Nanobody design against a Mutator family transposase

The target is a Mutator family transposase from Methylobacterium durans, possibly a single domain of it, and the binder is a nanobody. All structures and binding effects here are computed, and none is measured.

Target sequence: MTPATRCSRTIEHLSALTTSDVAHRVVQALDELEDAYPDRSDRVIAMEDVLQTFVRSRAGKERKAPFARFVYVTINRRLSVVR

Starting nanobody: QVQLVESGGGLVQAEGSLRLSCLVSGDVSRIYFMGWYRQAPGKQREFVARINYRDSTTYADSVRGRFTISKDNSKKTLYLQMGSLQPEDTAVYYCRLSSFGSYWGQGTQVTVSS

In silico complex, binder last:
Amino acid sequence: MTPATRCSRTIEHLSALTTSDVAHRVVQALDELEDAYPDRSDRVIAMEDVLQTFVRSRAGKERKAPFARFVYVTINRRLSVVR
Amino acid sequence: QVQLVESGGGLVQAEGSLRLSCLVSGDVSRIYFMGWYRQAPGKQREFVARINYRDSTTYADSVRGRFTISKDNSKKTLYLQMGSLQPEDTAVYYCRLSSFGSYWGQGTQVTVSS
Repeated sequence: MTPATRCSRTIEHLSALTTSDVAHRVVQALDELEDAYPDRSDRVIAMEDVLQTFVRSRAGKERKAPFARFVYVTINRRLSVVR
Repeated sequence: QVQLVESGGGLVQAEGSLRLSCLVSGDVSRIYFMGWYRQAPGKQREFVARINYRDSTTYADSVRGRFTISKDNSKKTLYLQMGSLQPEDTAVYYCRLSSFGSYWGQGTQVTVSS
């Protein structure tokens, strides 16, 4: 299992939880994804893969839901720094 | 802008102890994690310890029981107490702050002699 696939599966799992206290677990998953790719260009590709997977997911299509908005804001913030 | 400055590194004999500090400065709105990572020459940077905003801690297996992460919010400082140090702990230690973005310090060298 690639680090990007693991990250995407973690985010999908978190989207199904009913608790509101999952934000730090999303952040942790993204930290771990970034840690797996010391090369900057590989890191950008992996982050964009996770973003595209989320865009296509059931949770990501609910763009106004608080969970989806948090994931989008966080991934995009991380991409702006990495680039 | 967030800045992280590590201190407390140095040369220590095996079985010795060191305490690392990381001072956080700048605009810090939401901190989900703070943590320590290390990188030995020729190796990938590896996770050492993290503490979340609710003070829950996680450690790499290689340091569990020997290292303790803590923070002092009033001083905006993260700590790593390192005990029972071994030559294999020799590395540059980095502080990390994880918010919406991720921020890194410049690192502090820890050298453990046998």

Numbering is sequential along each chain, with no antibody scheme applied. The starting design sits on a helical surface. From CDR1, Tyr32 and Phe33 cover the area around target His24 and Val27, while Phe100 in CDR3 lies against target Phe70, Val73, Thr74 and Arg77. Binder Arg54, Arg50 and Arg96 form salt bridges with target Asp21, Glu32 and the Asp31/Asp35 pair, respectively. Each step is made on the best design so far, the incumbent, and compared with it.

Step 1. Y32F + T58S. Tyr32 rests on target Ala23, His24, Val27 and Phe70; Thr58 in CDR2 has no lasting contact. The pair is predicted to improve binding and becomes the incumbent. Phe32 keeps the same partners and Ser58 finds none, so the contacts leave the gain unexplained.

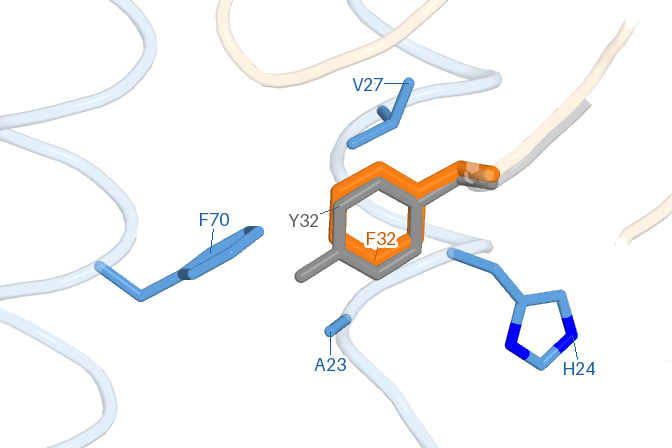
Y32F beside target Ala23, His24, Val27 and Phe70, with the old side chain gray, the new one orange and target residues blue. Dashes in these pictures mark polar contacts in a single prediction; the text goes by what most predictions agree on, which may be fewer bonds.

Step 2. F33L + F100T. Phe33 touches target His24, Val27 and Gln28, and Phe100 covers the patch from target Phe70 to Arg77. Predicted binding improves, and both changes are kept. Leu33 retains Val27 and Gln28, while Thr100 retains Phe70, Thr74 and a backbone hydrogen bond to target Arg78. Binder Asn52 now reaches His24. Smaller side chains may let the loops settle more comfortably.

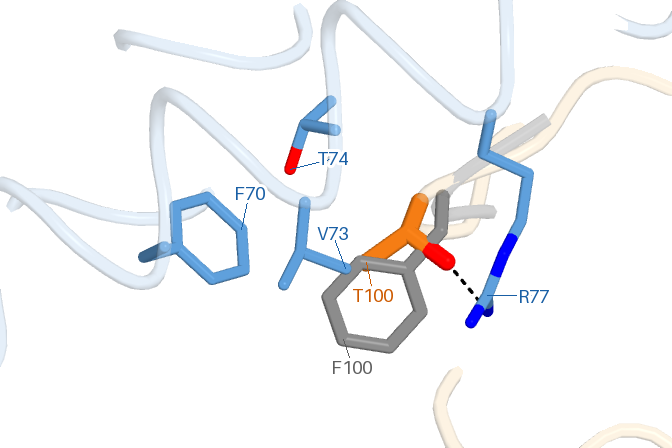
F100T with target Phe70, Val73, Thr74 and Arg77.

Step 3. F32Y + R54P. Phe32 sits on the patch around target Val27, and Arg54 pairs with target Asp21. This combination is predicted to improve binding and is carried forward. Tyr32 keeps the patch, Pro54 gives up the salt bridge, and binder Tyr53 loses its hydrogen bond to Asp21. However, binder Phe47 and Arg50 gain target Asp35, and Asn52 hydrogen-bonds to target Gln28. Proline may reshape CDR2 helpfully, though its effect is not isolated.

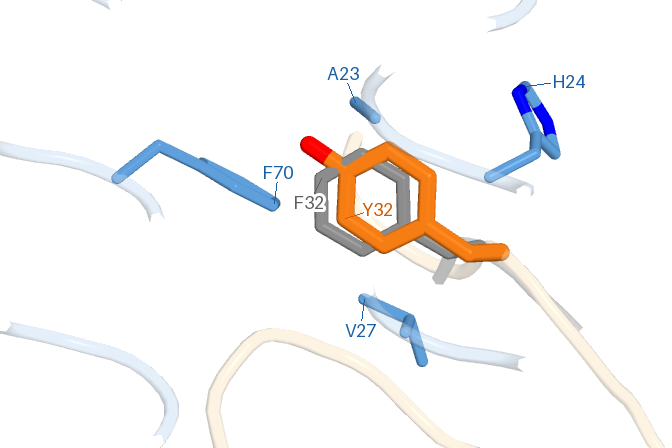
F32Y with target Ala23, His24, Val27 and Phe70.

Step 4. S99H + G101E. In CDR3, the Ser99 backbone hydrogen-bonds to target Arg78, and Gly101 grazes target Arg77 and Arg78. The changes are predicted to impair binding, so the incumbent stays. His99 preserves the backbone bond, but Glu101 forms no salt bridge. The added bulk and charge apparently earn nothing.

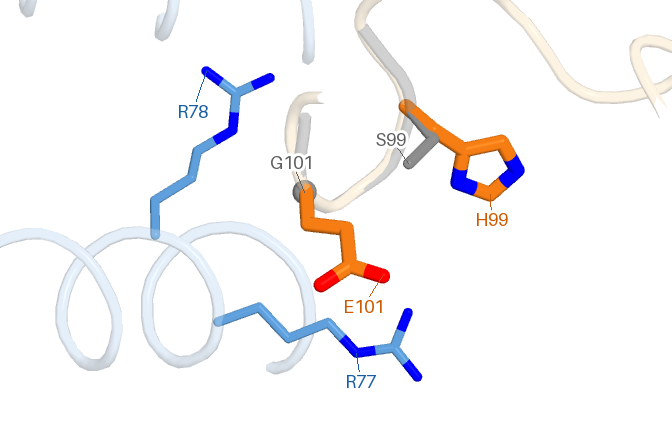
S99H + G101E near target Arg77 and Arg78.

Step 5. R50D + N52Q. Arg50 bridges target Glu32 and Asp35, and Asn52 bonds to target Gln28. Predicted binding is severely impaired, and the variant is dropped. It has no reliable placement on the target. An aspartate facing two carboxylates probably turns attraction into repulsion, although Gln52 may contribute.

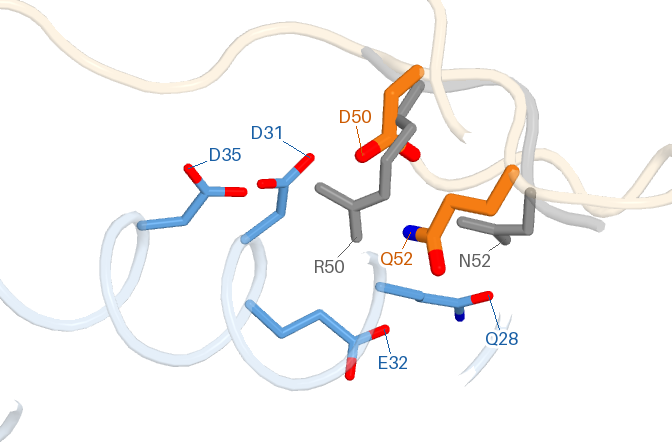
R50D + N52Q laid onto the earlier pose, with target Gln28, Asp31, Glu32 and Asp35.

Step 6. Y53F + S102L. Tyr53 leans on target Asp21 and His24, while Ser102 in CDR3 just brushes target Arg78. Together they are predicted to impair binding greatly and are discarded. The model finds no convincing arrangement. Either the lost hydroxyl or the bulkier leucine could be responsible.

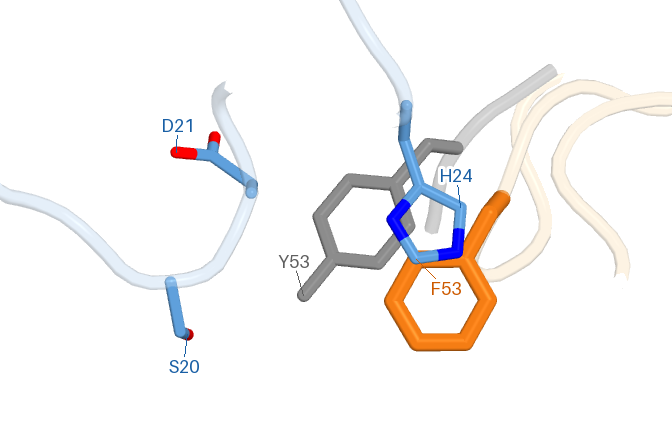
Y53F laid onto the earlier pose, with target Ser20, Asp21 and His24.

Step 7. Y32V + T100I. Tyr32 spans target Ala23 to Phe70; Thr100 touches target Phe70, Val73 and Thr74 and, in the incumbent, hydrogen-bonds to Arg77. The prediction is impaired binding, and neither change stays. Val32 falls short of Ala23 and Phe70. Ile100 still contacts its patch but lacks a hydroxyl for Arg77, and binder Asn52 loses its bond to target Gln28. Both reach and polarity seem to matter.

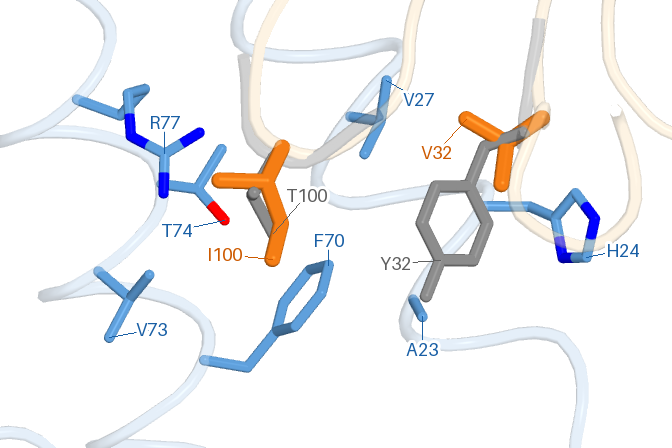
Y32V + T100I with target Ala23, Val27, Phe70 and Arg77.

Step 8. S98G + T100E. Ser98 in CDR3 hydrogen-bonds to target Asp31, and Thr100 to target Arg77. A large impairment of binding is predicted, leaving the incumbent in place. The complex cannot be modelled confidently. Glycine removes a hydroxyl and may loosen the loop, while glutamate would bring charge to a partly nonpolar patch.

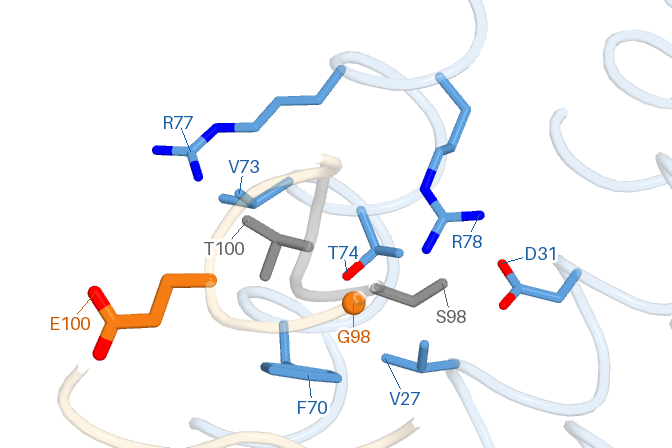
S98G + T100E laid onto the earlier pose, with target Asp31, Phe70, Arg77 and Arg78.

Step 9. L33F + T100F. Leu33 contacts target Val27, Gln28 and Asp31, and Thr100 sits by target Thr74 and Arg77. Restoring both starting phenylalanines is predicted to impair binding, and they are not kept. The rings recover their original contacts, but binder Tyr37 and Phe47 lose target Asp35. The extra bulk may lift the framework away, consistent with step 2.

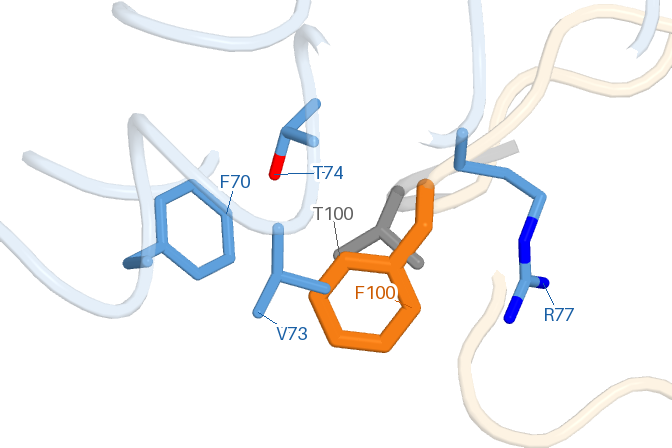
T100F with target Phe70, Val73, Thr74 and Arg77.

Step 10. L33R + S102K. Leu33 lies beside target Asp31, and Ser102 skims target Arg78. These changes are predicted to impair binding sharply and are rejected. Arg33 does form a salt bridge with Asp31, as does Lys102 with target Glu34. Yet binder Arg50 loses target Glu32, and framework packing on target Asp35 disappears. The new pairs seem to come at the expense of established ones.

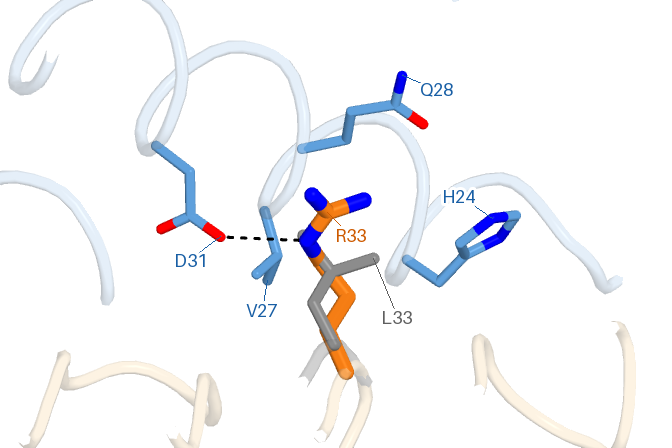
L33R with target His24, Val27, Gln28 and Asp31.

Step 11. L33H + T100F. Leu33 rests against target Val27 and Gln28, and Thr100 bonds to target Arg77. Binding is predicted to be heavily impaired, so the incumbent holds. His33 hydrogen-bonds to the target backbone, while the bonds from binder position 100 to Arg77 and from Asn52 to Gln28 vanish. Only position 33 differs from step 9, suggesting that a polar ring fits there worse than a nonpolar one.

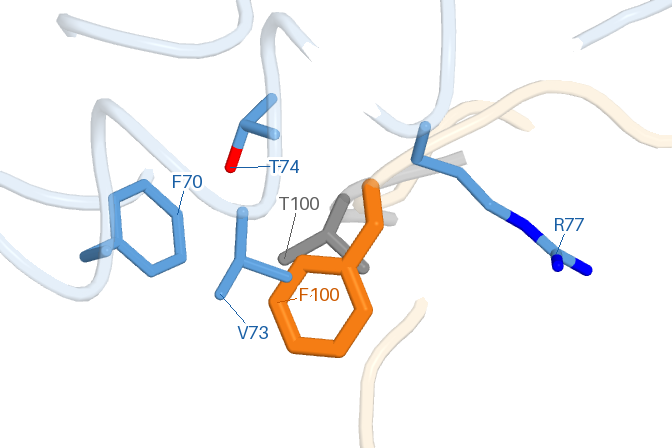
T100F against target Phe70, Val73, Thr74 and Arg77.

Step 12. T100I + G101N. Thr100 covers target Phe70, Val73 and Thr74, with Gly101 at the margin near target Arg77. The pair is predicted to impair binding and is set aside. Asn101 gains a hydrogen bond to Arg77, but Ile100 packs against only Phe70 and Arg77. Binder Arg50 and Asn52 lose their bonds to target Glu32 and Gln28, hinting at an unfavorable shift.

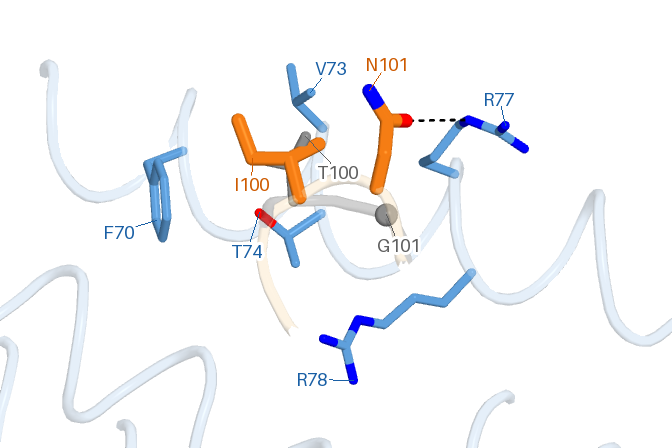
T100I + G101N with target Phe70, Thr74, Arg77 and Arg78.

Step 13. I31L + L33Y. In CDR1, Ile31 hardly reaches target His24, and Leu33 lies over target Val27 and Gln28. Predicted binding is strongly impaired, and both changes are dropped. Leu31 has no stable partner. Tyr33 hydrogen-bonds to Gln28 and the His24 backbone, but binder Asn52 and Arg50 lose their bonds to target Gln28 and Glu32, and binder Arg45 nears target Arg43. The larger ring may displace its neighbors.

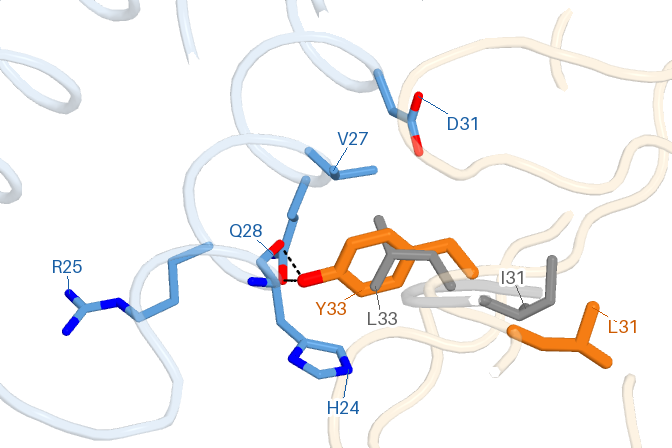
I31L + L33Y with target His24, Val27, Gln28 and Asp31.

Step 14. S98G + S102I. Ser98 bonds to target Asp31, whereas Ser102 has only a glancing contact with target Arg78. The variant is predicted to impair binding severely and goes no further. Its placement is uncertain. Sharing S98G with step 8 points toward the serine, though each step includes a second change.

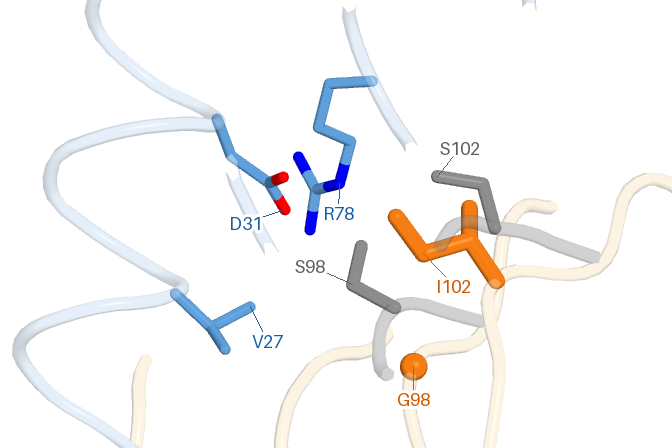
S98G + S102I laid onto the earlier pose, with target Val27, Asp31 and Arg78.

Step 15. Y53N + T100W. Tyr53 contacts target Asp21 and His24, and Thr100 sits between target Phe70 and Arg77. The model predicts greatly impaired binding, and the incumbent remains. Asn53 detaches, while Trp100 covers the patch without threonine's bond to Arg77. Binder Phe47 and Arg50 lose target Asp35, perhaps because the big indole tilts the nanobody.

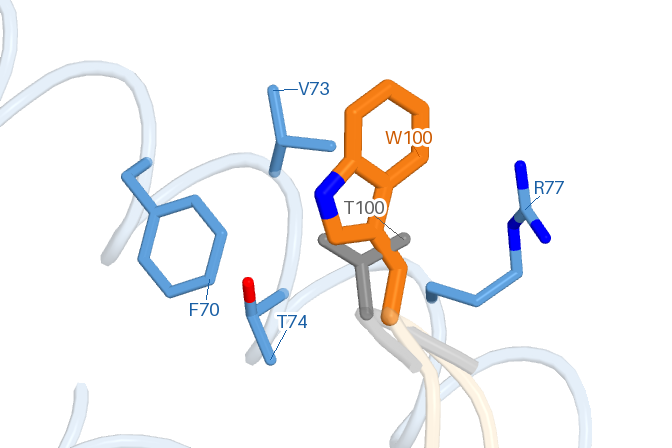
T100W with target Phe70, Val73, Thr74 and Arg77.

Step 16. Y32L + R96Q. Tyr32 covers the patch around target Val27; Arg96 now pairs with target Asp31 and Glu34, close to the like charge of target Arg78. A major impairment is predicted for binding, and the pair is discarded. No trustworthy complex emerges. Losing two salt bridges and an aromatic ring probably outweighs any relief from repulsion.

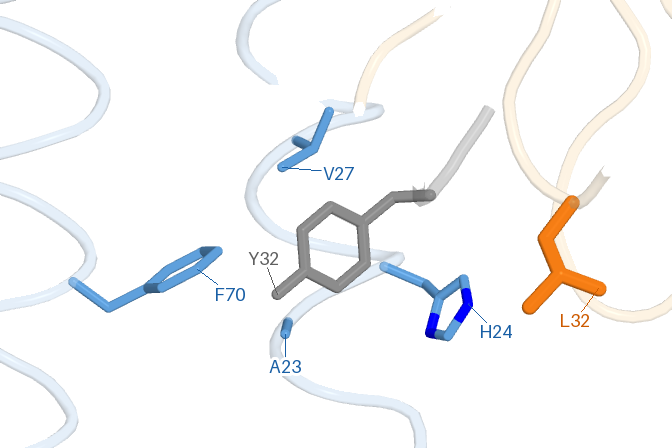
Y32L laid onto the earlier pose, with target Ala23, His24, Val27 and Phe70.

Step 17. N52D + Y53R. Asn52 hydrogen-bonds to target Gln28, and Tyr53 packs against target Asp21 and His24. These changes are predicted to impair binding and are not adopted. Both new residues merely graze His24, and Arg53 forms no bridge to Asp21. CDR2 seems to surrender its neutral contacts without replacement.

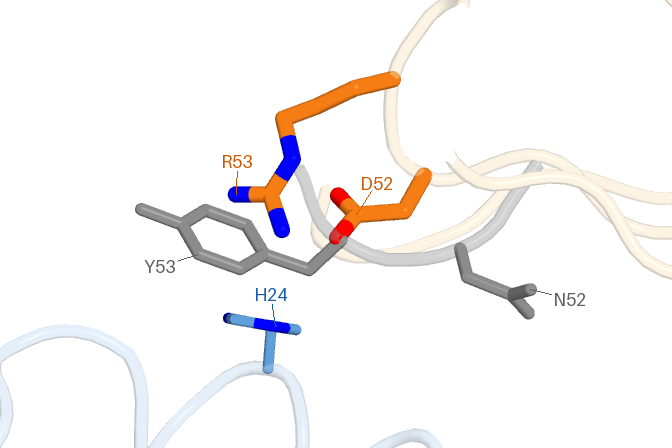
N52D + Y53R near target His24, with the old binder laid onto the new pose.

Step 18. S99W + S102A. Ser99 holds target Arg78 through its backbone, and Ser102 lightly touches the same residue. Predicted binding is impaired, so the incumbent stands. Ala102 makes no contact. Trp99 keeps the backbone bond and reaches target Ala23, His24, Val27 and Phe70, the patch binder Tyr32 uses. Crowding may explain why binder Arg50 and Asn52 lose their bonds to target Glu32 and Gln28.

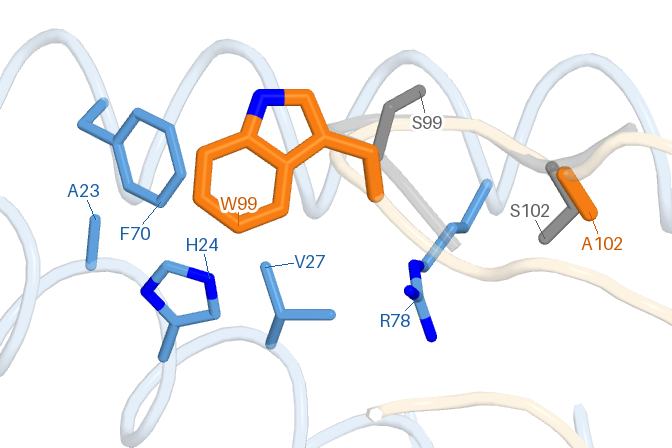
S99W + S102A with target Ala23, His24, Val27, Phe70 and Arg78.

Step 19. R96K + S98L. Arg96 bridges target Asp31 and Glu34, and Ser98 also bonds to Asp31. The pair is predicted to impair binding drastically and is rejected. The nanobody adopts a different pose, with Lys96 pairing with target Asp42 and Leu98 touching target Tyr37, Asp42 and Ile45. Keeping the positive charge appears insufficient when the hydrogen-bonding groups around Asp31 change.

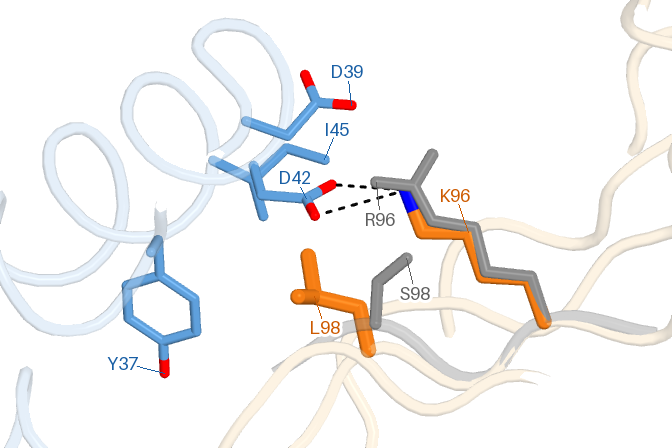
R96K + S98L with target Tyr37, Asp39, Asp42 and Ile45, the old binder laid onto the new pose.

The best design is the incumbent from step 3, carrying F33L + R54P + T58S + F100T. Its interface is modelled confidently, and it is predicted to bind far better than the start.

Final nanobody: QVQLVESGGGLVQAEGSLRLSCLVSGDVSRIYLMGWYRQAPGKQREFVARINYPDSTSYADSVRGRFTISKDNSKKTLYLQMGSLQPEDTAVYYCRLSSTGSYWGQGTQVTVSS

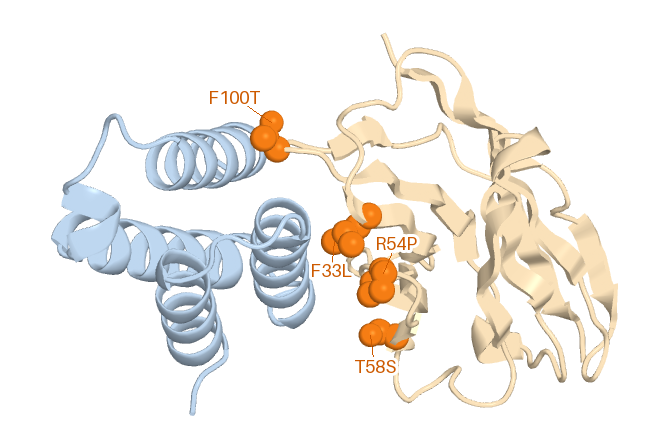
The final complex, with the target pale blue, the binder pale orange and side chains that differ from the start as orange spheres.

Although the changes all came in pairs, the predictions suggest what this target wants. They favor an aromatic ring at binder position 32, over target Ala23, His24, Val27 and Phe70, beside a compact nonpolar Leu33. At position 100 they favor threonine, which can both pack against target Phe70, Val73 and Thr74 and hydrogen-bond to Arg77, while the backbone at binder positions 99 and 100 holds target Arg78.

Along the target's acidic stretch from Asp31 to Asp35, the predictions favor binder Arg50 and Arg96 for salt bridges, Ser98 for its hydroxyl, and framework Tyr37 and Phe47 against Asp35. In CDR2, they favor neutral Asn52 at target Gln28 and Tyr53 at target Asp21 and His24; the salt bridge from binder position 54 appears dispensable. They disfavor rings or charge at binder position 33, larger residues at 99 through 102, and replacing Arg50, Arg96 or Ser98. Added contacts repeatedly fail to improve predicted binding when the existing bonds to target Gln28, Glu32 or Asp35 are lost.